Target, surface-adhesin protein E-like domain-containing protein: MCASREAVRILQVLRNLLVMMAVITSTSRAYGADWLLAYKDRDGQTDYDRATMVRTGSIVKVWTRTDFMPPKRVAGFRELIGRMVTREIVDCSSRTPATGQETLFDGHLQAVFTWDGDPVFREVSPDSNGAALVMLMCD

Starting nanobody, numbered sequentially rather than by an antibody scheme: QVQLVESGGGLVQPGGRLRLSCAASGFTSPPASMQWYRQSPGTERELVAAINLRGDYTDYGDSVKGRFTISRDNAKTTVYLEMNSLKPEDTATYYCSAYQSSRNYWGRGTQVTVSS

The predicted pose of the binder on its target:
Amino acid sequence: MCASREAVRILQVLRNLLVMMAVITSTSRAYGADWLLAYKDRDGQTDYDRATMVRTGSIVKVWTRTDFMPPKRVAGFRELIGRMVTREIVDCSSRTPATGQETLFDGHLQAVFTWDGDPVFREVSPDSNGAALVMLMCD
Amino acid sequence: QVQLVESGGGLVQPGGRLRLSCAASGFTSPPASMQWYRQSPGTERELVAAINLRGDYTDYGDSVKGRFTISRDNAKTTVYLEMNSLKPEDTATYYCSAYQSSRNYWGRGTQVTVSS
Repeated sequence: MCASREAVRILQVLRNLLVMMAVITSTSRAYGADWLLAYKDRDGQTDYDRATMVRTGSIVKVWTRTDFMPPKRVAGFRELIGRMVTREIVDCSSRTPATGQETLFDGHLQAVFTWDGDPVFREVSPDSNGAALVMLMCD
Repeated sequence: QVQLVESGGGLVQPGGRLRLSCAASGFTSPPASMQWYRQSPGTERELVAAINLRGDYTDYGDSVKGRFTISRDNAKTTVYLEMNSLKPEDTATYYCSAYQSSRNYWGRGTQVTVSS
């Protein structure tokens, strides 16, 4: 008896998209991220969001999410840090990443700090996590 | 380019005091955390003190609690370590560190020697 409510909601979203193409961005972007594994290390796992990845020429912009398992102490923070969400920018022509905004979350996923960043492209060591990200984004 | 430059180290007698400074440059905003570490030859680098961005949370190694005080000046992007009641076991190279973007940046260190 309740299946029609979801169908109506979906149809309304689609209708609004068709009517407001020039002004209103699609509400389908609210259907969340598509997290795929980037790499793992001894402290946890890092994923990247394929759903919001943007490629413009040689530049790739992507959100990454690192889950620390278990949450870890970072010197100078009152809270244990359980998750970090980071805006990464990769220049595939120079094969260098830069870090933009970063948000740290505690073990209960409450945001404890956001750094807005000023992305600076940097060389990365071979076999580093940064090199793995460049390979994923550029190859 | 991020640079961290320590100063204020030197030779001091037991019971003496020193003030270390670390000027950070190349950050567009103050780092989320700044720290002091120390290392003696043949040992691992150990945390001495850390301070958050707002300066309202500090963390100290057990052996320095009550004797050392960390502070920071965000307008100058500078962190300080006031070292009181110095002991021979405090002899080490002291390194400044700043946490930004999931990485720690390190200075080259300043030597502190406590000897009678």

All structures and binding effects described here are computed predictions, not measurements.

## Mutant 1

Binder Ala32 rests against target Phe77 and Phe113, binder Tyr57 covers target Gly76, Phe77 and Arg78, and binder Ser102 touches target Met84 and hydrogen-bonds to target Glu102. How would you characterise the impact of Ala32→Ile + Tyr57→Ser + Ser102→Trp on the bound state?

Result: The modelled bound state is greatly destabilised, so the starting design remains the current lead. No reliable binding geometry emerges. Crowding at positions 32 and 102 or the missing tyrosine ring could each be responsible.

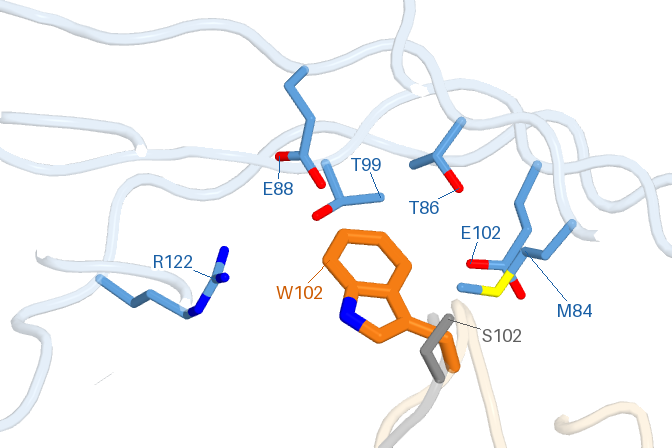
Ser102→Trp overlaid on the earlier pose, with the old side chain gray, the new one orange, and target residues including Met84 and Glu102 blue. The close-ups each come from a single predicted structure, whose polar contacts are dashed; a bond that most other predictions lack is treated as absent in the text.

## Mutant 2

The same binder residues, facing the target's phenylalanine pair, Gly76–Arg78 stretch and Glu102, receive different replacements. Is the effect of Ala32→Met + Tyr57→Gln + Ser102→Ala on affinity positive, negative, or null?

Result: Negative, by prediction, and the current lead stays. The binder's placement is again uncertain. Both mutants enlarge Ala32 and remove a ring and a serine hydroxyl, so the causes cannot be separated.

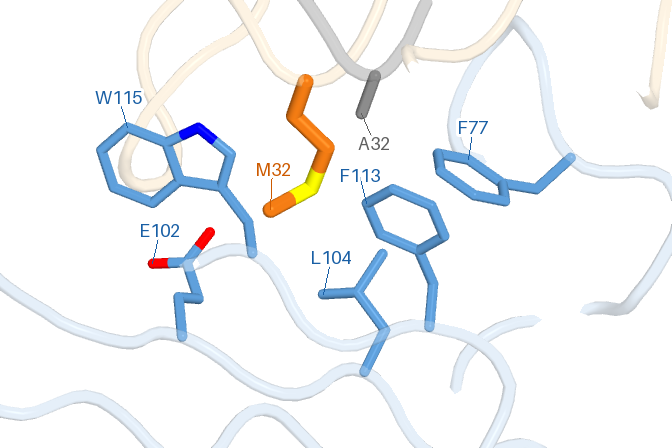
Ala32→Met among target Phe77, Leu104, Phe113 and Trp115.

## Mutant 3

Binder Tyr99, in CDR3, leans on target Val74 and Phe77. In which direction does Tyr99→Trp shift affinity?

Result: Upward; predicted affinity rises, and this becomes the current lead. Tryptophan keeps both contacts and reaches target Leu104, suggesting that its larger ring system fills this hydrophobic patch better. Binder Asp59 gains a hydrogen bond to the target Gly76 backbone, and binder Gln100 and Ser101 gain bonds to target Glu102, although Ser101 leaves target Thr99.

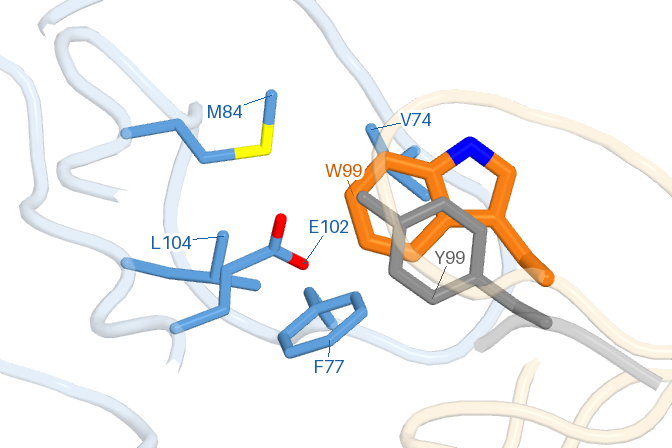
Tyr99→Trp beside target Val74, Phe77 and Leu104.

## Mutant 4

Binder Asp59, in CDR2, now hydrogen-bonds to the backbone of target Gly76. What is your verdict on Asp59→Val: tighter, looser, or same binding?

Result: Much looser in the model, so Asp59 stays. No dependable pose is found. Valine's side chain cannot hydrogen-bond, so the replacement may remove an anchor on the target loop.

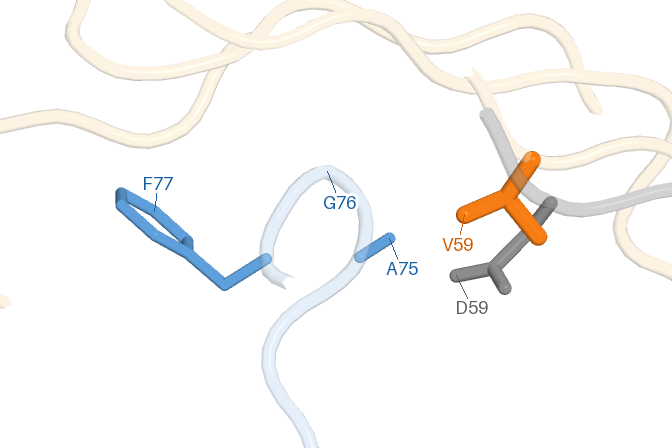
Asp59→Val near target Ala75, Gly76 and Phe77.

## Mutant 5

Binder Ser101 hydrogen-bonds to target Glu102 through both backbone and side chain, while binder Ser102 touches target Met84. Does Ser101→Thr + Ser102→Thr damage binding?

Result: It does; predicted binding suffers badly, and the current lead stands. Thr101 touches target Thr99 and Glu102 but keeps only the backbone bond, while Thr102 still meets Met84. Binder Pro30, Asp59 and Gln100 also lose hydrogen bonds. Branching close to the backbone may distort CDR3, though neither replacement is tested alone.

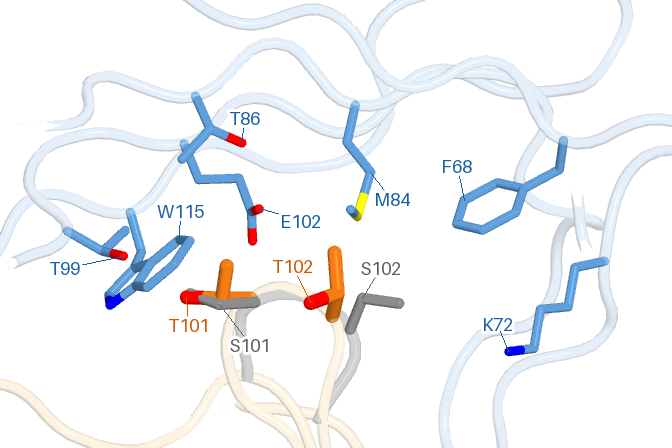
Ser101→Thr + Ser102→Thr near target Met84, Thr99 and Glu102.

## Mutant 6

Binder Tyr57 covers target Gly76–Arg78, binder Ser102 meets target Met84, and binder Arg103 lies against the similarly charged target Arg122. How does Tyr57→Gly + Ser102→Val + Arg103→Lys affect the bound state?

Result: The computed bound state is strongly destabilised, and the mutant is dropped. The binder shifts: Gly57 only grazes target Gly76, Val102 moves to target Thr66 and Phe68, and Lys103 finds no lasting partner. Losing the broad tyrosine surface plausibly contributes.

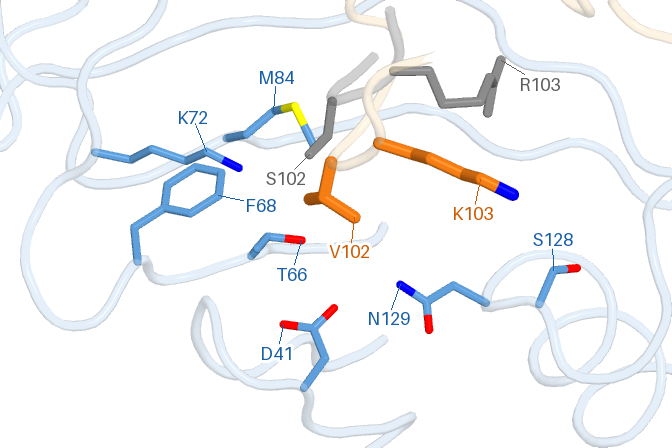
Ser102→Val + Arg103→Lys with target Thr66, Phe68 and Met84.

## Mutant 7

Binder Ser33, in CDR1, hydrogen-bonds to the target Ala75 backbone and touches target Phe77, while binder Ser101 bonds twice to target Glu102. Is the effect of Ser33→Val + Ser101→Pro on affinity positive, negative, or null?

Result: Positive in the prediction, and both replacements enter the current lead. Val33 contacts target Gly76 and Phe77, and Pro101 sits against target Glu102, Leu104 and Trp115. Binder Ser29, Gln35 and Asn52 gain hydrogen bonds to target Trp115, Ala75 and Gly76, respectively. Nonpolar packing and these new bonds apparently outweigh the lost serine bonds, and proline may stiffen CDR3, but the credit belongs to the pair.

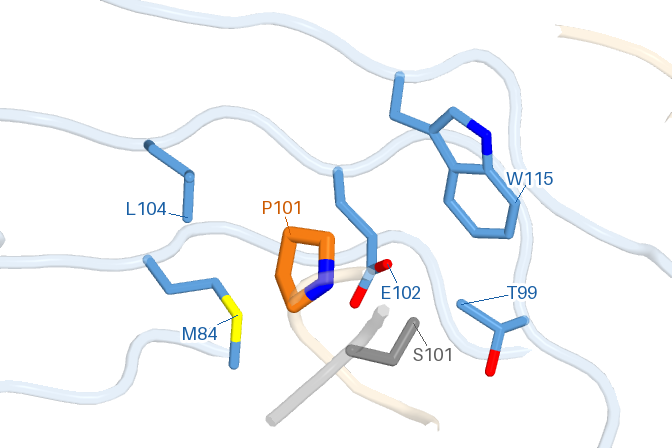
Ser101→Pro beside target Glu102, Leu104 and Trp115.

## Mutant 8

Binder Thr28 and Leu53 merely brush target Gly117 and Phe113, respectively, while binder Gln100 touches and hydrogen-bonds to target Trp115. Which way does Thr28→Lys + Leu53→Glu + Gln100→Ser shift affinity?

Result: Upward; affinity is expected to rise, and all three are carried forward. Lys28 remains peripheral, Glu53 settles against target Phe113, and Ser100 bonds to target Glu102 while still touching Trp115. Binder Phe27 and Tyr105 gain contacts with target Trp115 and Asp118, respectively. The shorter residue at 100 may let the loops seat more closely, although its share is unknown.

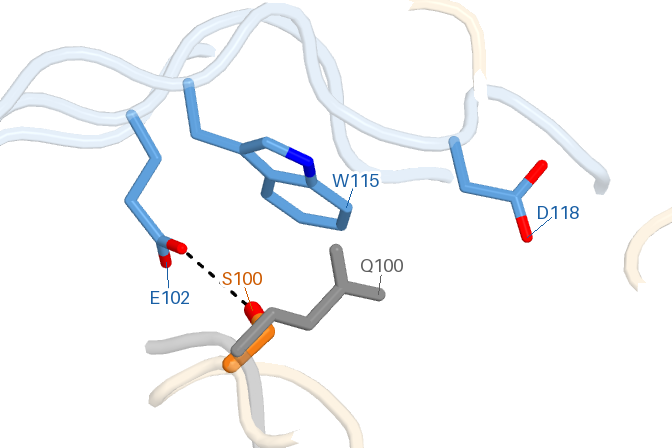
Gln100→Ser with target Glu102, Trp115 and Asp118.

## Mutant 9

In the current lead, binder Trp99 nestles against target Val74, Ile81 and Leu104. Does Trp99→Phe give tighter, looser, or the same binding?

Result: Far looser, as modelled, so tryptophan stays. Phenylalanine touches target Val74 and Phe77 but misses Ile81 and Leu104, and binder Asn52 loses its backbone bond. Like the original tyrosine, this single ring seems too small to span the patch.

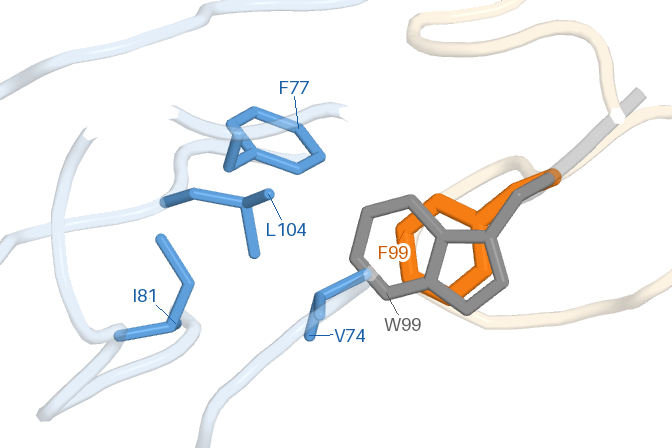
Trp99→Phe among target Val74, Phe77, Ile81 and Leu104.

## Mutant 10

The methyl group of binder Ala32 sits against target Phe77 and Phe113. How would you characterise the impact of Ala32→Ser on the bound state?

Result: The predicted bound state is greatly destabilised, and alanine is retained. Serine keeps only the Phe113 contact. Binder Asn52 and Asp56 lose backbone hydrogen bonds, and new interactions with target Arg73 do not compensate. A hydroxyl is probably costly to bury beside two aromatic rings.

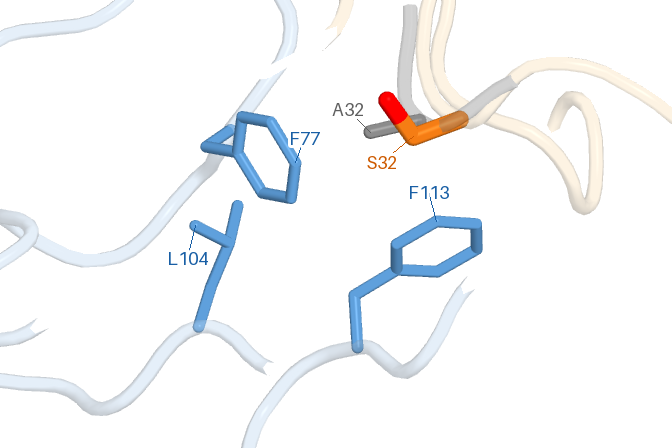
Ala32→Ser beside target Phe77, Leu104 and Phe113.

## Mutant 11

Binder Ala50 touches target Ala75, and binder Tyr57 covers target Gly76–Arg78. Binder Tyr105 contacts target Trp115 and Asp118, hydrogen-bonding to the latter. Is the effect of Ala50→Trp + Tyr57→Trp + Tyr105→Lys on affinity positive, negative, or null?

Result: Strongly negative, by computation, leaving the current lead unchanged. The complex cannot be modelled with confidence. Two tryptophans may crowd the target loop, while lysine gives up an aromatic contact.

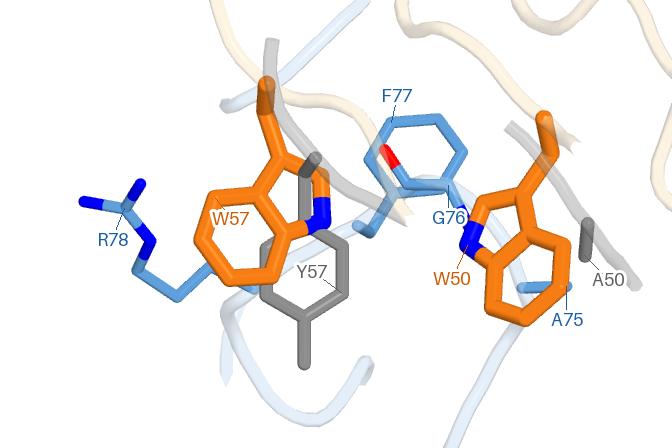
Ala50→Trp + Tyr57→Trp along target Ala75, Gly76, Phe77 and Arg78.

## Mutant 12

Binder Gln35 hydrogen-bonds to the target Ala75 backbone, and binder Ile51 skims target Gly76. In which direction does Gln35→Gly + Ile51→His move affinity?

Result: Downward; predicted affinity drops sharply, and neither replacement is kept. Neither new residue holds a contact, and CDR1 rearranges along target Trp115–Asp118. Glycine cannot supply glutamine's bond, and histidine might disturb the nanobody's own packing.

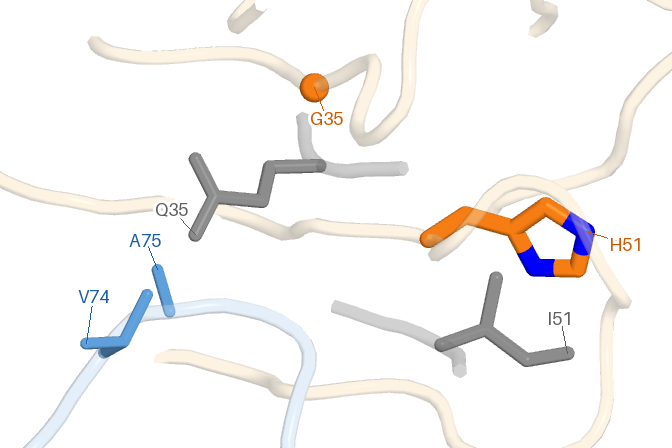
Gln35→Gly + Ile51→His near target Val74 and Ala75.

## Mutant 13

Binder Ser29 hydrogen-bonds to target Trp115 and Asp116, while binder Gln35 holds the target Ala75 backbone. What is your verdict on Ser29→Arg + Gln35→Ser: tighter, looser, or same binding?

Result: Much looser in the prediction, so the current lead stands. Arg29 lies against Trp115 without either bond, and Ser35 has no stable partner. Both mutants that shorten Gln35 fare poorly, suggesting that its reach matters, though each carries another replacement.

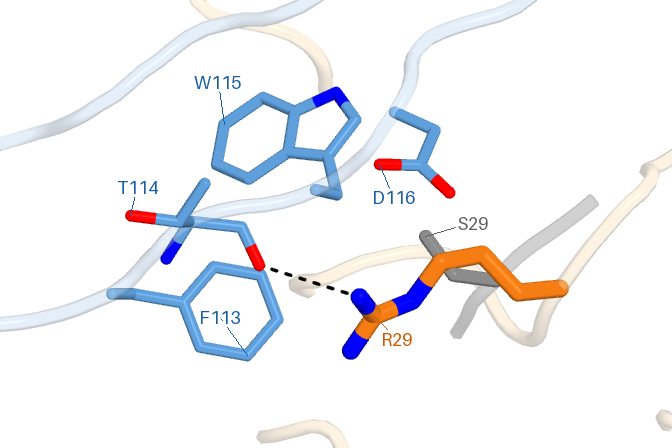
Ser29→Arg beside target Phe113, Trp115 and Asp116.

## Mutant 14

Binder Asp56 forms a salt bridge and a backbone hydrogen bond with target Arg78, and binder Trp99 spans target Val74, Ile81 and Leu104. Does Asp56→Glu + Trp99→Thr damage binding?

Result: It does; modelled binding suffers severely, and the mutant is set aside. Glu56 hardly reaches Arg78 despite keeping its charge, and binder Thr99 only grazes target Trp115. Vacating the hydrophobic patch is a likely cause, consistent with Trp99→Phe, but the longer acid may also contribute.

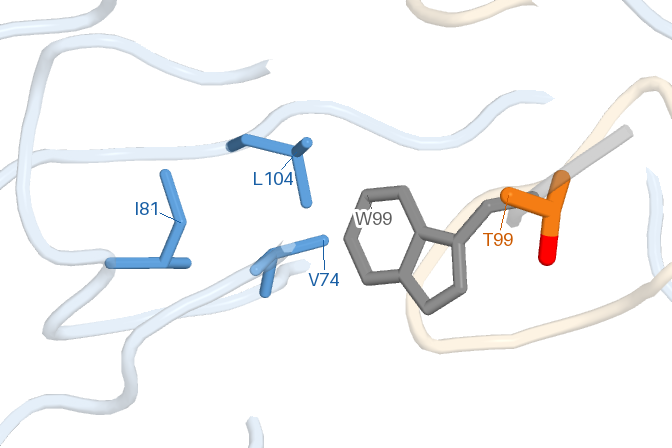
Trp99→Thr with target Val74, Ile81 and Leu104.

## Mutant 15

Binder Pro101 touches target Met84, Glu102 and Leu104. Binder Arg103 forms a salt bridge with target Asp118 but also lies against target Arg122. Does Pro101→Ala + Arg103→Tyr harm binding?

Result: It doesn't; predicted binding is about the same, and the current lead is retained. Ala101 keeps only the Met84 contact, while Tyr103 touches and hydrogen-bonds to target Thr99. That new bond and relief from charge repulsion may offset the lost packing and salt bridge.

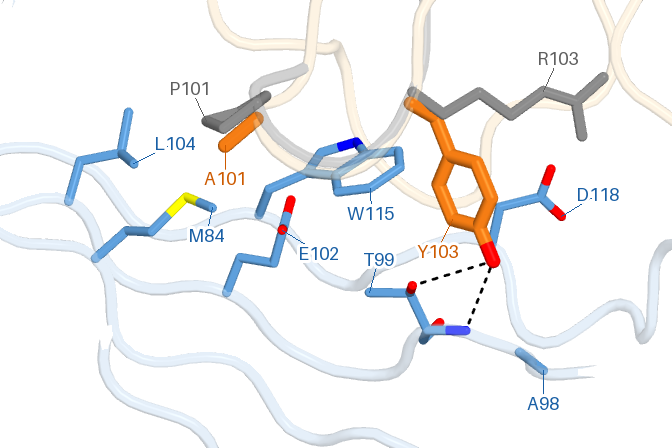
Pro101→Ala + Arg103→Tyr near target Met84, Thr99 and Asp118.

## Mutant 16

Binder Tyr57 covers target Gly76–Arg78, and binder Pro101 meets target Met84, Glu102 and Leu104. Binder Ser102 touches target Thr99 and bonds to target Glu102. How does Tyr57→Asn + Pro101→Arg + Ser102→Arg affect the bound state?

Result: The computed bound state is heavily destabilised, and nothing is carried forward. No trustworthy pose is available to explain why. Two arginines may be too bulky despite the nearby glutamate, and the tyrosine ring is lost too.

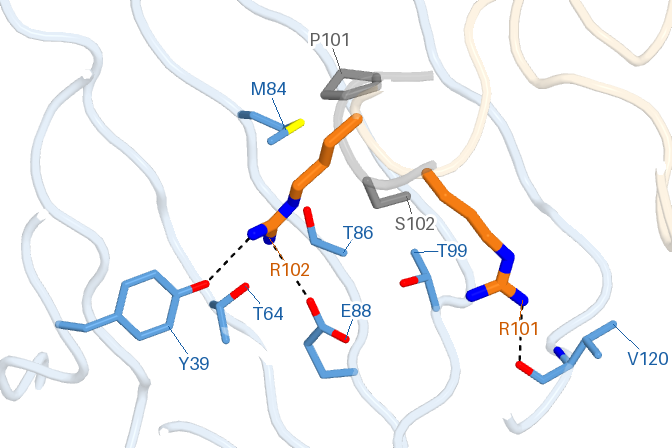
Pro101→Arg + Ser102→Arg near target Met84, Glu88 and Thr99.

## What the predictions favour

The best design is mutant 8, predicted to bind far better than the start, with a confidently modelled interface. It carries Thr28→Lys + Ser33→Val + Leu53→Glu + Tyr99→Trp + Gln100→Ser + Ser101→Pro.

Final sequence: QVQLVESGGGLVQPGGRLRLSCAASGFKSPPAVMQWYRQSPGTERELVAAINERGDYTDYGDSVKGRFTISRDNAKTTVYLEMNSLKPEDTATYYCSAWSPSRNYWGRGTQVTVSS

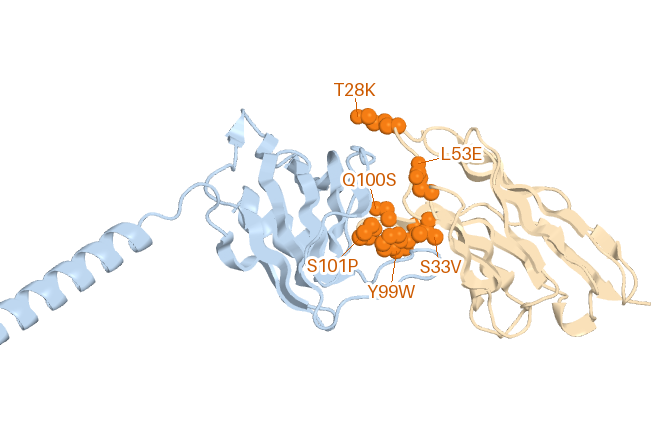
The final complex, with the target pale blue, the binder pale orange, and side chains that differ from the start as orange spheres.

Single replacements give the clearest preferences. The predictions favour tryptophan at binder position 99 to span target Val74, Ile81 and Leu104, small nonpolar alanine at 32 against target Phe77 and Phe113, and hydrogen-bonding aspartate at 59 for the target Gly76 backbone.

Evidence from combined replacements is less certain. Around target Ala75–Arg78, it favours binder Val33 and Tyr57 for packing, with Gln35 and Asp56 for polar bonds. Near target Glu102, it favours compact binder residues: serines at 100 and 102, flanking proline or perhaps alanine. Binder Ser29 and Tyr105 hold the target's Trp115–Asp118 edge, while binder position 103 appears more tolerant.

The predictions argue against shrinking binder residues 99 or 35, making 32 polar, removing the bond at 59, or adding bulky or branched side chains at 101 and 102. Every mutant that replaces Tyr57 also fares worse, though none tests it alone.